Substitutions in an antibody Fv against a BrnT family toxin

The target is a BrnT family toxin from Alphaproteobacteria.

Target sequence: MEFEWDENKRLANIAKHGIDFRIAITVFLAPAALRRSDRNEERWITIGPVRHRLVAVVWTPRGEAKRIISARPARPDEREDYARHVGGHPVG

Starting Fv, numbered sequentially along each chain: VH: QVQLVQSGAEVKKPGASVKVSCKASGYSSIFAAIHWVRQAPGQGLEWMGRIYPYLNFTKYAPRLQDRVTMTRDTSTSTVYMELSSLRSEDTAVYYCAREEGPLSGMEYWGQGTTVTVSS VL: DVVMTQSPLSLPVTLGQPASISCKSSQSRFKEVLVFLLNWFQQRPGQSPRRLIYEGSIRSSGVPDRFSGSGSGTDFTLKISRVEAEDVGVYYCMQGFYEPPTFGQGTRLEIK

Predicted structure:
Amino acid sequence: MEFEWDENKRLANIAKHGIDFRIAITVFLAPAALRRSDRNEERWITIGPVRHRLVAVVWTPRGEAKRIISARPARPDEREDYARHVGGHPVG
Amino acid sequence: QVQLVQSGAEVKKPGASVKVSCKASGYSSIFAAIHWVRQAPGQGLEWMGRIYPYLNFTKYAPRLQDRVTMTRDTSTSTVYMELSSLRSEDTAVYYCAREEGPLSGMEYWGQGTTVTVSS
Amino acid sequence: DVVMTQSPLSLPVTLGQPASISCKSSQSRFKEVLVFLLNWFQQRPGQSPRRLIYEGSIRSSGVPDRFSGSGSGTDFTLKISRVEAEDVGVYYCMQGFYEPPTFGQGTRLEIK
Repeated sequence: MEFEWDENKRLANIAKHGIDFRIAITVFLAPAALRRSDRNEERWITIGPVRHRLVAVVWTPRGEAKRIISARPARPDEREDYARHVGGHPVG
Repeated sequence: QVQLVQSGAEVKKPGASVKVSCKASGYSSIFAAIHWVRQAPGQGLEWMGRIYPYLNFTKYAPRLQDRVTMTRDTSTSTVYMELSSLRSEDTAVYYCAREEGPLSGMEYWGQGTTVTVSS
Repeated sequence: DVVMTQSPLSLPVTLGQPASISCKSSQSRFKEVLVFLLNWFQQRPGQSPRRLIYEGSIRSSGVPDRFSGSGSGTDFTLKISRVEAEDVGVYYCMQGFYEPPTFGQGTRLEIK
């Protein structure tokens, strides 16, 4: 699994949200919800645990890498998405 | 205090299956995971996979994915590991271990279950 | 699979003397994150493994302060400042960042 980011954005994300992209990529190690966030480009939001809270990690594909755009606390609707997509479903 | 209690020792013939249970005291987080780790006699530790009981999501070691199945019964706080098509090389002590949440690692370990595969 | 290489594999130590165990990852991609998913386990003779250290350096509850973990990147170390008789056993590092999680081959600590 490969990741990339803008270093200035990484530092800004720490200042704004208290979340380092370096730790935020651990969201991809556990079950997570996935939401499209298309704007001018293909864009995804992965919602899942980082440390002890739900985090929304915004990213865009770059070949086989994921380019991390931002990482922030999950919003109420994203927490609901997480519960629907990851929990509460019978596994077939 | 978290306790993980595993089912008793098993003796099996090659080609059979074994199902080991692991009963945990409650799950405090939907992110909690139960890992399975085995140890052949005189050997090191081998990770077999993990299950997230509240999410009923599993991840298996690639070498075992065709033979291992992990399931759960949340009403009894019990998880199960089933290994099929047993070989003599599967003789090992099988441990369950609980990870409370992301980055916490395998905090609590069961007592182990000896599985012996012999003709 | 990522190989975690421990050294030494056998570590005879005189009571009261320090001990040091090295653990190195074969994979260096995103190595600055690895420490957050780097654990140390102790397995005493005849017992289940016990977590000693998580996140590279944080002692588990009930672990004596003579145990310490350090390291970054791909290189990690477990130290015991003064070995006691109860420390006999096998010590494993484990990484949880690269899939699948993998253990080091173990370091057997014995009193000589």

All structures and binding outcomes come from computed complexes, not from measurement.

Round 1. With light Val33 to Gln and light Phe97 to Leu applied to the starting design, the first template, predicted binding is greatly reduced. Val33 rests against target Arg22 and Ile25, and Phe97 against target Ile25 and Leu29, whereas the variant has no reliable pose. Poorer nonpolar coverage of Ile25 is a plausible cause, though the two substitutions cannot be separated.

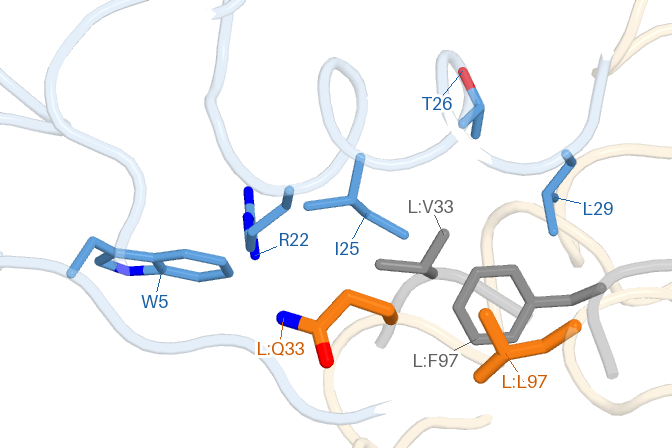
Light Val33 to Gln and Phe97 to Leu near target Arg22, Ile25 and Leu29, with old side chains gray, new ones orange and target residues blue. Only one of the repeated predictions is pictured each time, with dashes for its possible hydrogen bonds; some don't hold up in repeat predictions, and the text doesn't count them.

Round 2. The binder carrying light Arg29 to Thr falls far short of the template in predicted binding. Arg29 lies against target Glu2 and forms a salt bridge with it. Threonine is short and uncharged, and the variant cannot be placed with confidence, which suggests that the charge pair helps anchor the complex.

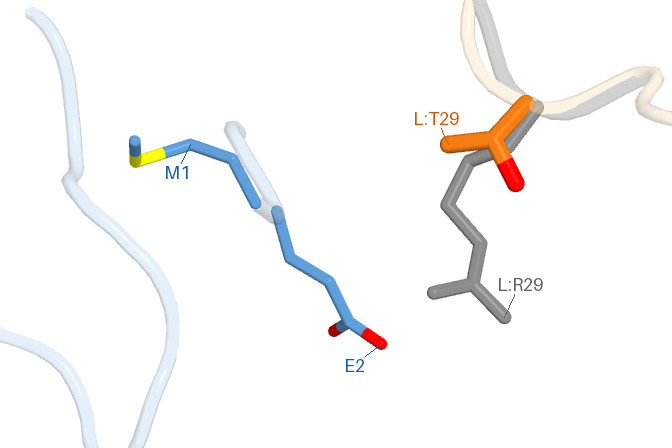
Light Arg29 to Thr, laid onto the template's pose, near target Met1 and Glu2.

Round 3. Carrying heavy Arg50 to Asn and heavy Leu55 to Phe, the binder forms a modelled interaction about as strong as that of the template, which is retained. The hydrogen bond from Arg50 to the backbone of target Leu29 disappears, but heavy Lys59 supplies one instead. Phe55 keeps the leucine's contacts with target Pro31 and Val86 and adds Tyr82 and Gly87. These gains and losses may offset each other.

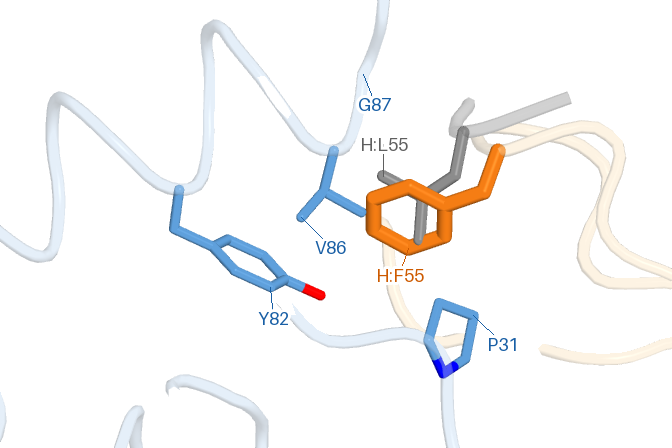
Heavy Leu55 to Phe among target Pro31, Tyr82, Val86 and Gly87.

Round 4. With heavy Asn56 to Thr and heavy Leu103 to Val, binding is expected to be roughly maintained, and the template stays. Position 56 loses its contact with target Val91, while position 103 shifts from target Ile23 and Arg51 to Thr26. The Val91 contact appears dispensable, and a smaller nonpolar residue seems tolerable at 103.

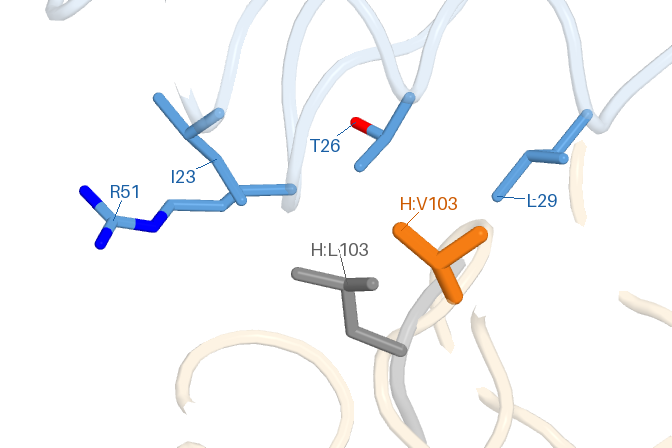
Heavy Leu103 to Val near target Ile23, Thr26, Leu29 and Arg51.

Round 5. The variant with heavy Phe57 to Tyr roughly matches the template in computed binding and is not adopted. Either ring lies against target Pro31. Aromatic faces suit proline rings, and the added hydroxyl finds no steady partner on the target.

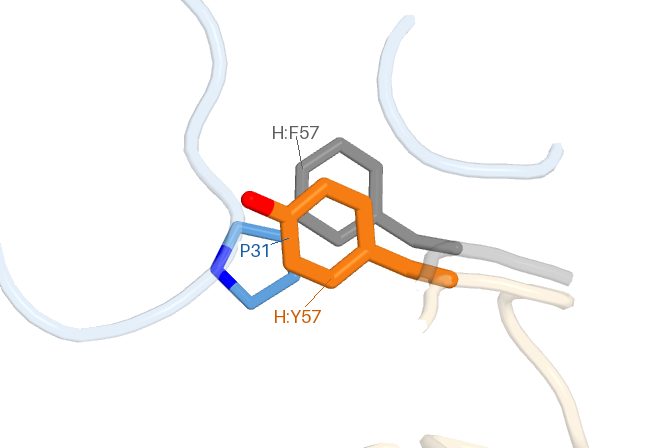
Heavy Phe57 to Tyr beside target Pro31.

Round 6. Carrying heavy Asn56 to Trp and light Glu55 to Gln, the binder forms a far weaker predicted interaction than the template. Asn56 touches target Val91 and Glu55 forms a salt bridge with target Arg51, but the variant has no dependable placement. Losing the charge, adding a bulky indole, or both could be responsible.

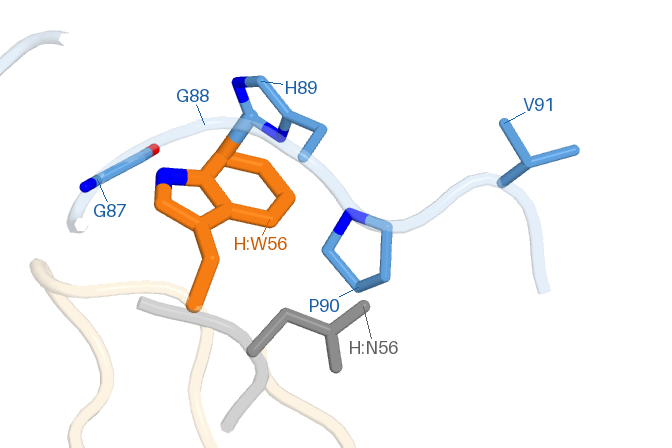
Heavy Asn56 to Trp near the target segment from Gly87 to Val91.

Round 7. With heavy Leu55 to Lys and light Arg29 to Leu, modelled binding drops sharply. Leu55 covers target Pro31 and Val86, a nonpolar surface unlikely to favor a charged lysine, and leucine cannot replace the Arg29 salt bridge to target Glu2. No trustworthy pose emerges. The result agrees with round 2, although either substitution may contribute.

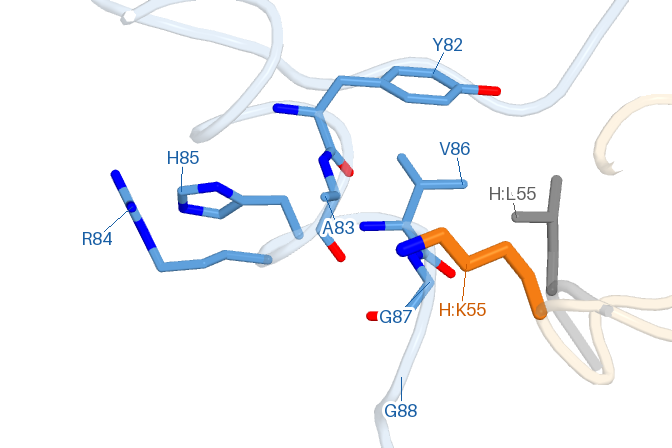
Heavy Leu55 to Lys, laid onto the template's pose, near target residues Tyr82 through Gly88.

Round 8. The binder bearing heavy Phe57 to Tyr and heavy Gly101 to Ile is about level with the template in predicted binding, and neither substitution is kept. Tyr57 stays on target Pro31, and Ile101 reaches target His52, where glycine makes no steady contact. Heavy Leu103 trades target Arg51 for Leu29, and light Phe36 picks up Arg51. Packing is lost between heavy Phe31 and target Pro49 and between light Arg29 and target Glu2, so the contacts seem merely redistributed.

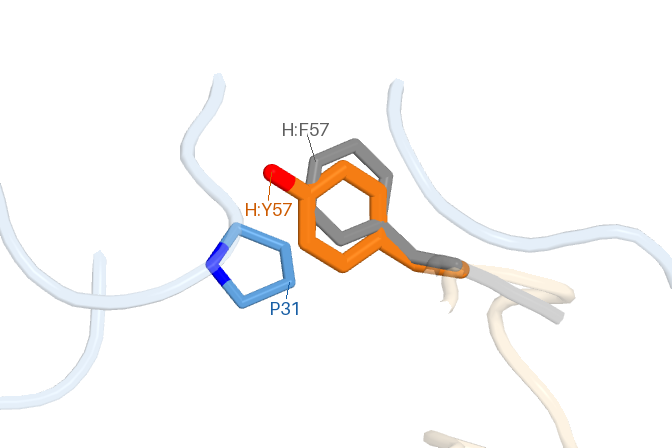
Heavy Phe57 to Tyr next to target Pro31.

Round 9. Carrying light Phe30 to Met and light Glu99 to Gln, the binder forms a much stronger predicted interaction and becomes the template. Phe30 contacts target Glu2 and Phe3, whereas Met30 lies against Phe3 and Trp5. Gln99 meets target Leu29, where the glutamate has no steady contact. Light Arg29 stops packing against target Glu2 but keeps its salt bridge. Flexible methionine may fit the aromatic pair better, and a neutral amide may sit more easily beside leucine, but their shares of the gain are unknown.

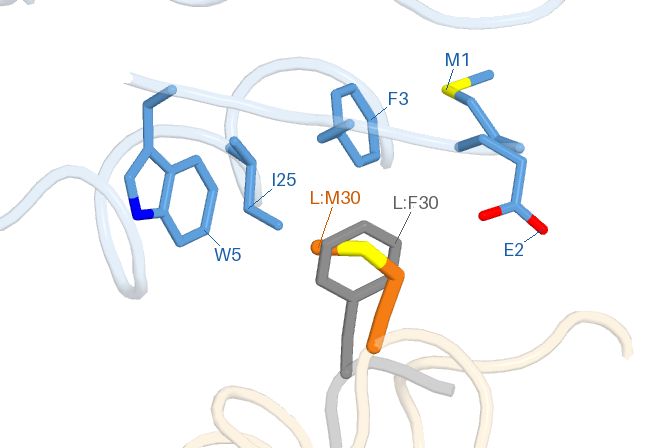
Light Phe30 to Met near target Glu2, Phe3 and Trp5.

Round 10. With heavy Leu103 to Asp and light Met30 to Leu, computed binding is greatly reduced. Leu103 sits against target Thr26 and Arg51 in this template, and aspartate only grazes them, despite a charge complementary to the arginine. Leu30 keeps the methionine's contact with target Phe3 but loses Trp5. Thinner packing at either site could explain the decline.

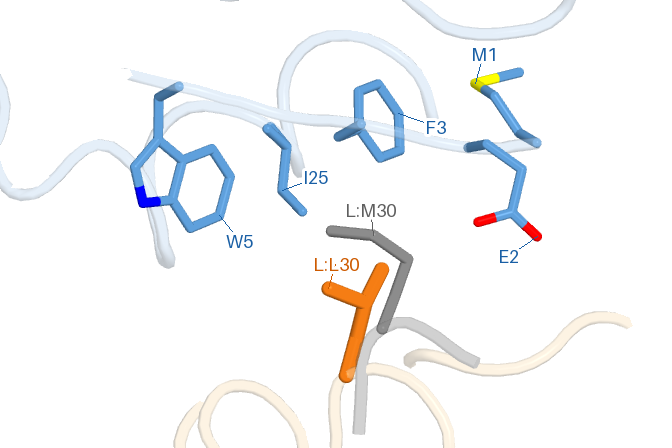
Light Met30 to Leu near target Phe3, Trp5 and Ile25.

Round 11. The variant with heavy Phe31 to Ser and heavy Pro102 to Ser outperforms the template in predicted binding and replaces it. Ser31 still touches target Pro49 but gives up the ring's contacts with Leu54 and Tyr82. Position 102 exchanges packing against Pro49 for hydrogen bonds to the backbone of target Arg51, including one from its own backbone. Serine offers an amide hydrogen and a hydroxyl that proline lacks, which may outweigh the lost packing, though neither substitution is tested alone.

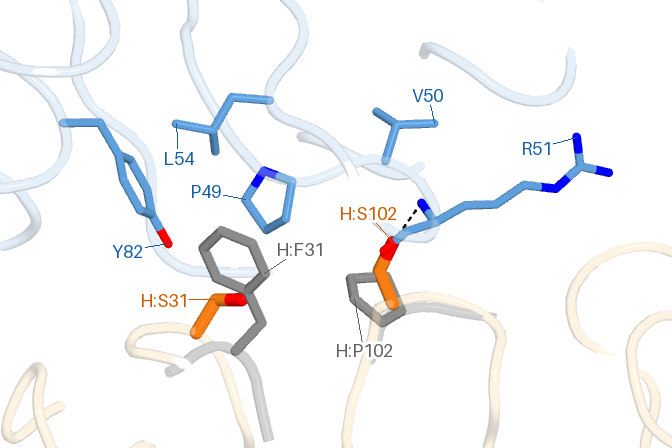
Heavy Phe31 to Ser and Pro102 to Ser near target Pro49, Arg51, Leu54 and Tyr82.

Round 12. Carrying heavy Ser31 to Asn and light Val33 to Ile, the binder forms a weaker modelled interaction than the template. Position 31 still meets target Pro49, and position 33 still meets target Arg22 and Ile25. Both new side chains are larger, but the unchanged contacts do not explain the loss.

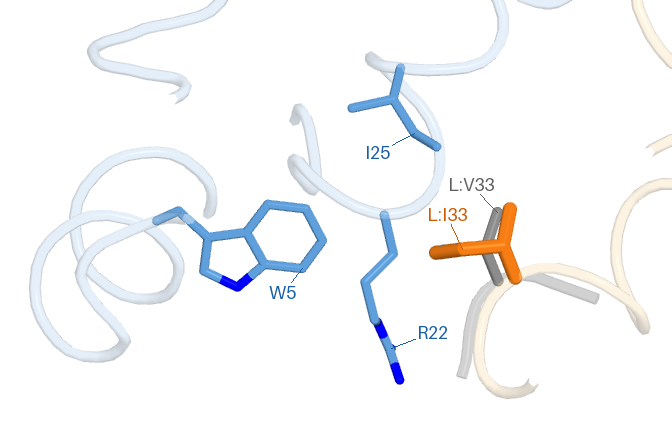
Light Val33 to Ile near target Trp5, Arg22 and Ile25.

Round 13. With light Phe36 to Leu, binding is predicted to fall steeply. The phenyl ring spans target Arg22 and Ile23, whereas leucine reaches only Ile23. As this is the only substitution, nonpolar character alone seems insufficient here, and the breadth of the ring probably matters for covering the helix.

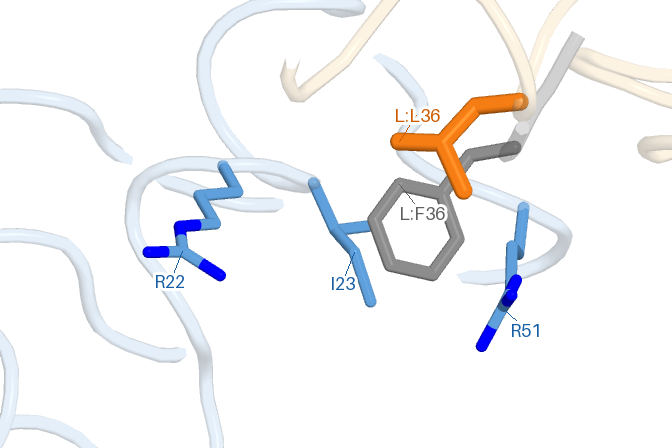
Light Phe36 to Leu near target Arg22, Ile23 and Arg51.

Round 14. The binder bearing heavy Leu55 to Ile and light Phe36 to Arg trails the template by a wide margin in computed binding. Ile55 preserves the contacts with target Pro31 and Val86. Arg36 keeps target Ile23, loses Arg22 and brings a positive charge close to target Arg51. Repulsion and loss of the ring are likely causes, in line with round 13, but a cost from Ile55 is not excluded.

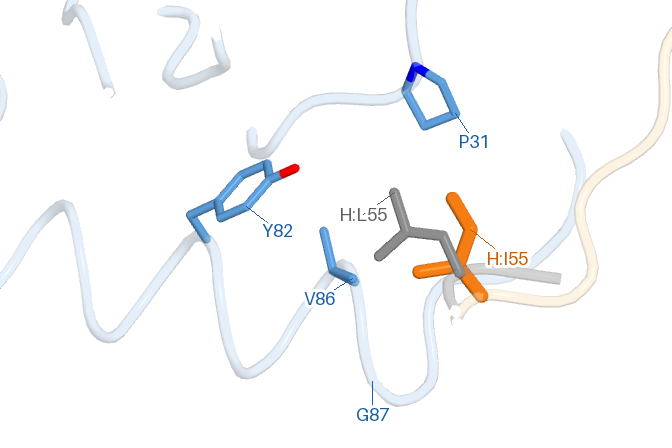
Heavy Leu55 to Ile among target Pro31, Tyr82, Val86 and Gly87.

Round 15. Carrying heavy Tyr52 to Val and light Phe97 to Thr, the binder forms a far weaker predicted interaction than the template. Tyr52 lies over target Ala30 and Pro31, and Phe97 against target Ile25. The variant's pose is uncertain, and its short, branched side chains presumably cannot fill the space the rings occupy. As in round 1, the effect at position 97 is not isolated.

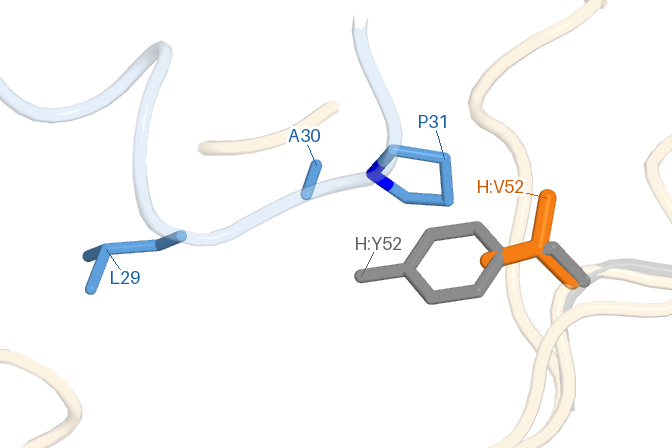
Heavy Tyr52 to Val, laid onto the template's pose, near target Leu29, Ala30 and Pro31.

Round 16. With heavy Ser102 to Pro and light Arg29 to Leu, expected binding is greatly diminished. The pair removes the serine that hydrogen bonds to the backbone of target Arg51 and the arginine that pairs with target Glu2, and no reliable pose results. Earlier templates accommodate Pro102, so the missing arginine is the likelier main cause.

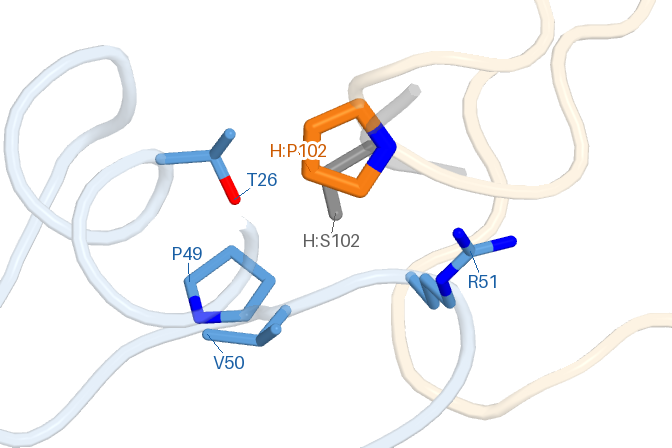
Heavy Ser102 to Pro near target Thr26, Pro49, Val50 and Arg51.

Round 17. The variant with light Arg29 to Leu alone greatly underperforms the template in predicted binding. The packing and salt bridge with target Glu2 vanish, the leucine finds no lasting contact, and the binder adopts a different pose. This substitution is thus sufficient for a large loss. Together with the threonine in round 2, it points to a need for a long, positively charged side chain.

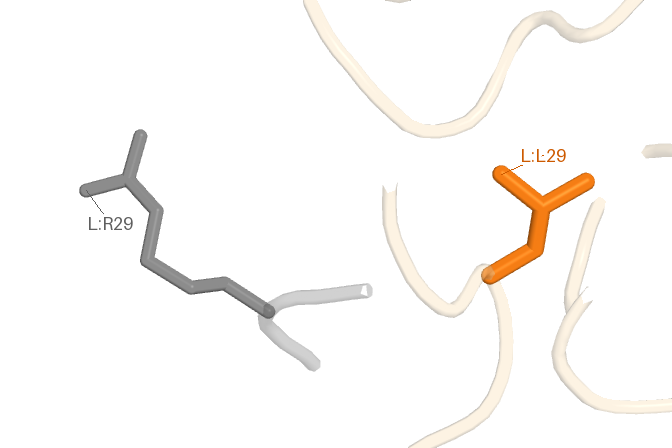
Light Arg29 to Leu, with the template laid onto the variant's pose and no target residue close enough to draw.

Round 18. Carrying heavy Gly101 to Asp, the binder forms a stronger predicted interaction than the template and takes its place. Glycine only brushes target Arg51 and His52, whereas aspartate rests against His52 and hydrogen bonds to it. Heavy Tyr52 gains a hydrogen bond to the backbone of target Leu29, and heavy Leu103 reaches target Ile23. Heavy Ser102 gives up its bonds to target Arg51 and settles against Leu29. Isoleucine also reaches His52 in round 8, on an earlier template and without net benefit, so the polar bond or these adjustments probably matter more than contact alone.

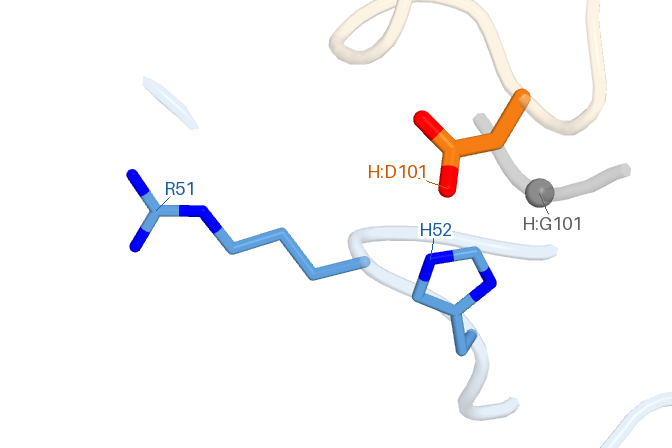
Heavy Gly101 to Asp beside target Arg51 and His52.

The best design overall is that of round 18, with predicted binding far stronger than at the start. It carries heavy Phe31 to Ser, Gly101 to Asp and Pro102 to Ser, together with light Phe30 to Met and Glu99 to Gln.

Final Fv: VH: QVQLVQSGAEVKKPGASVKVSCKASGYSSISAAIHWVRQAPGQGLEWMGRIYPYLNFTKYAPRLQDRVTMTRDTSTSTVYMELSSLRSEDTAVYYCAREEDSLSGMEYWGQGTTVTVSS VL: DVVMTQSPLSLPVTLGQPASISCKSSQSRMKEVLVFLLNWFQQRPGQSPRRLIYEGSIRSSGVPDRFSGSGSGTDFTLKISRVEAEDVGVYYCMQGFYQPPTFGQGTRLEIK

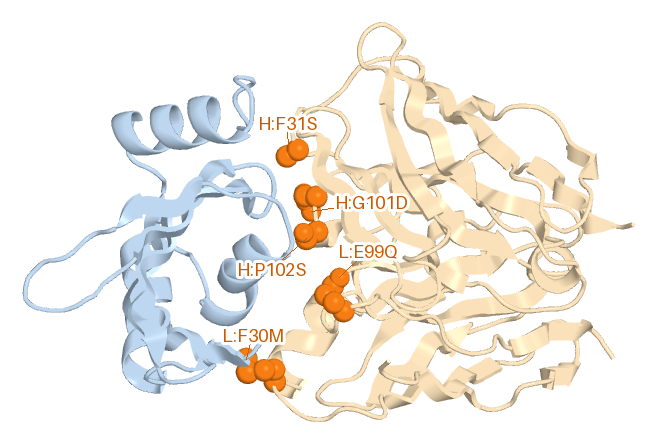
The final complex, with the target pale blue, the binder pale orange and side chains that differ from the start as orange spheres.

On the light chain, the predictions most clearly favor Arg29 for its salt bridge to target Glu2 and an aromatic ring at 36 over target Arg22 and Ile23. Paired substitutions give less direct support to light Met30 against target Phe3 and Trp5, light Val33 and Phe97 around target Ile25, light Glu55 opposite target Arg51, and a neutral light Gln99.

On the heavy chain, they favor Asp101 as a hydrogen-bonding partner for target His52 and, as a pair, small serines at 31 and 102. Aromatic residues at 52 and 57 and a nonpolar one at 55 cover target Pro31, while a nonpolar residue at 103 suits target Ile23, Thr26 and Arg51. Heavy positions 50, 56 and 57 show some latitude.

The predictions argue most strongly against replacing light Arg29 with an uncharged residue or removing the ring of light Phe36. On paired evidence, they also disfavor positive charge near target Arg51, charged residues at heavy 55 or 103, and smaller replacements for heavy Tyr52 and light Phe97.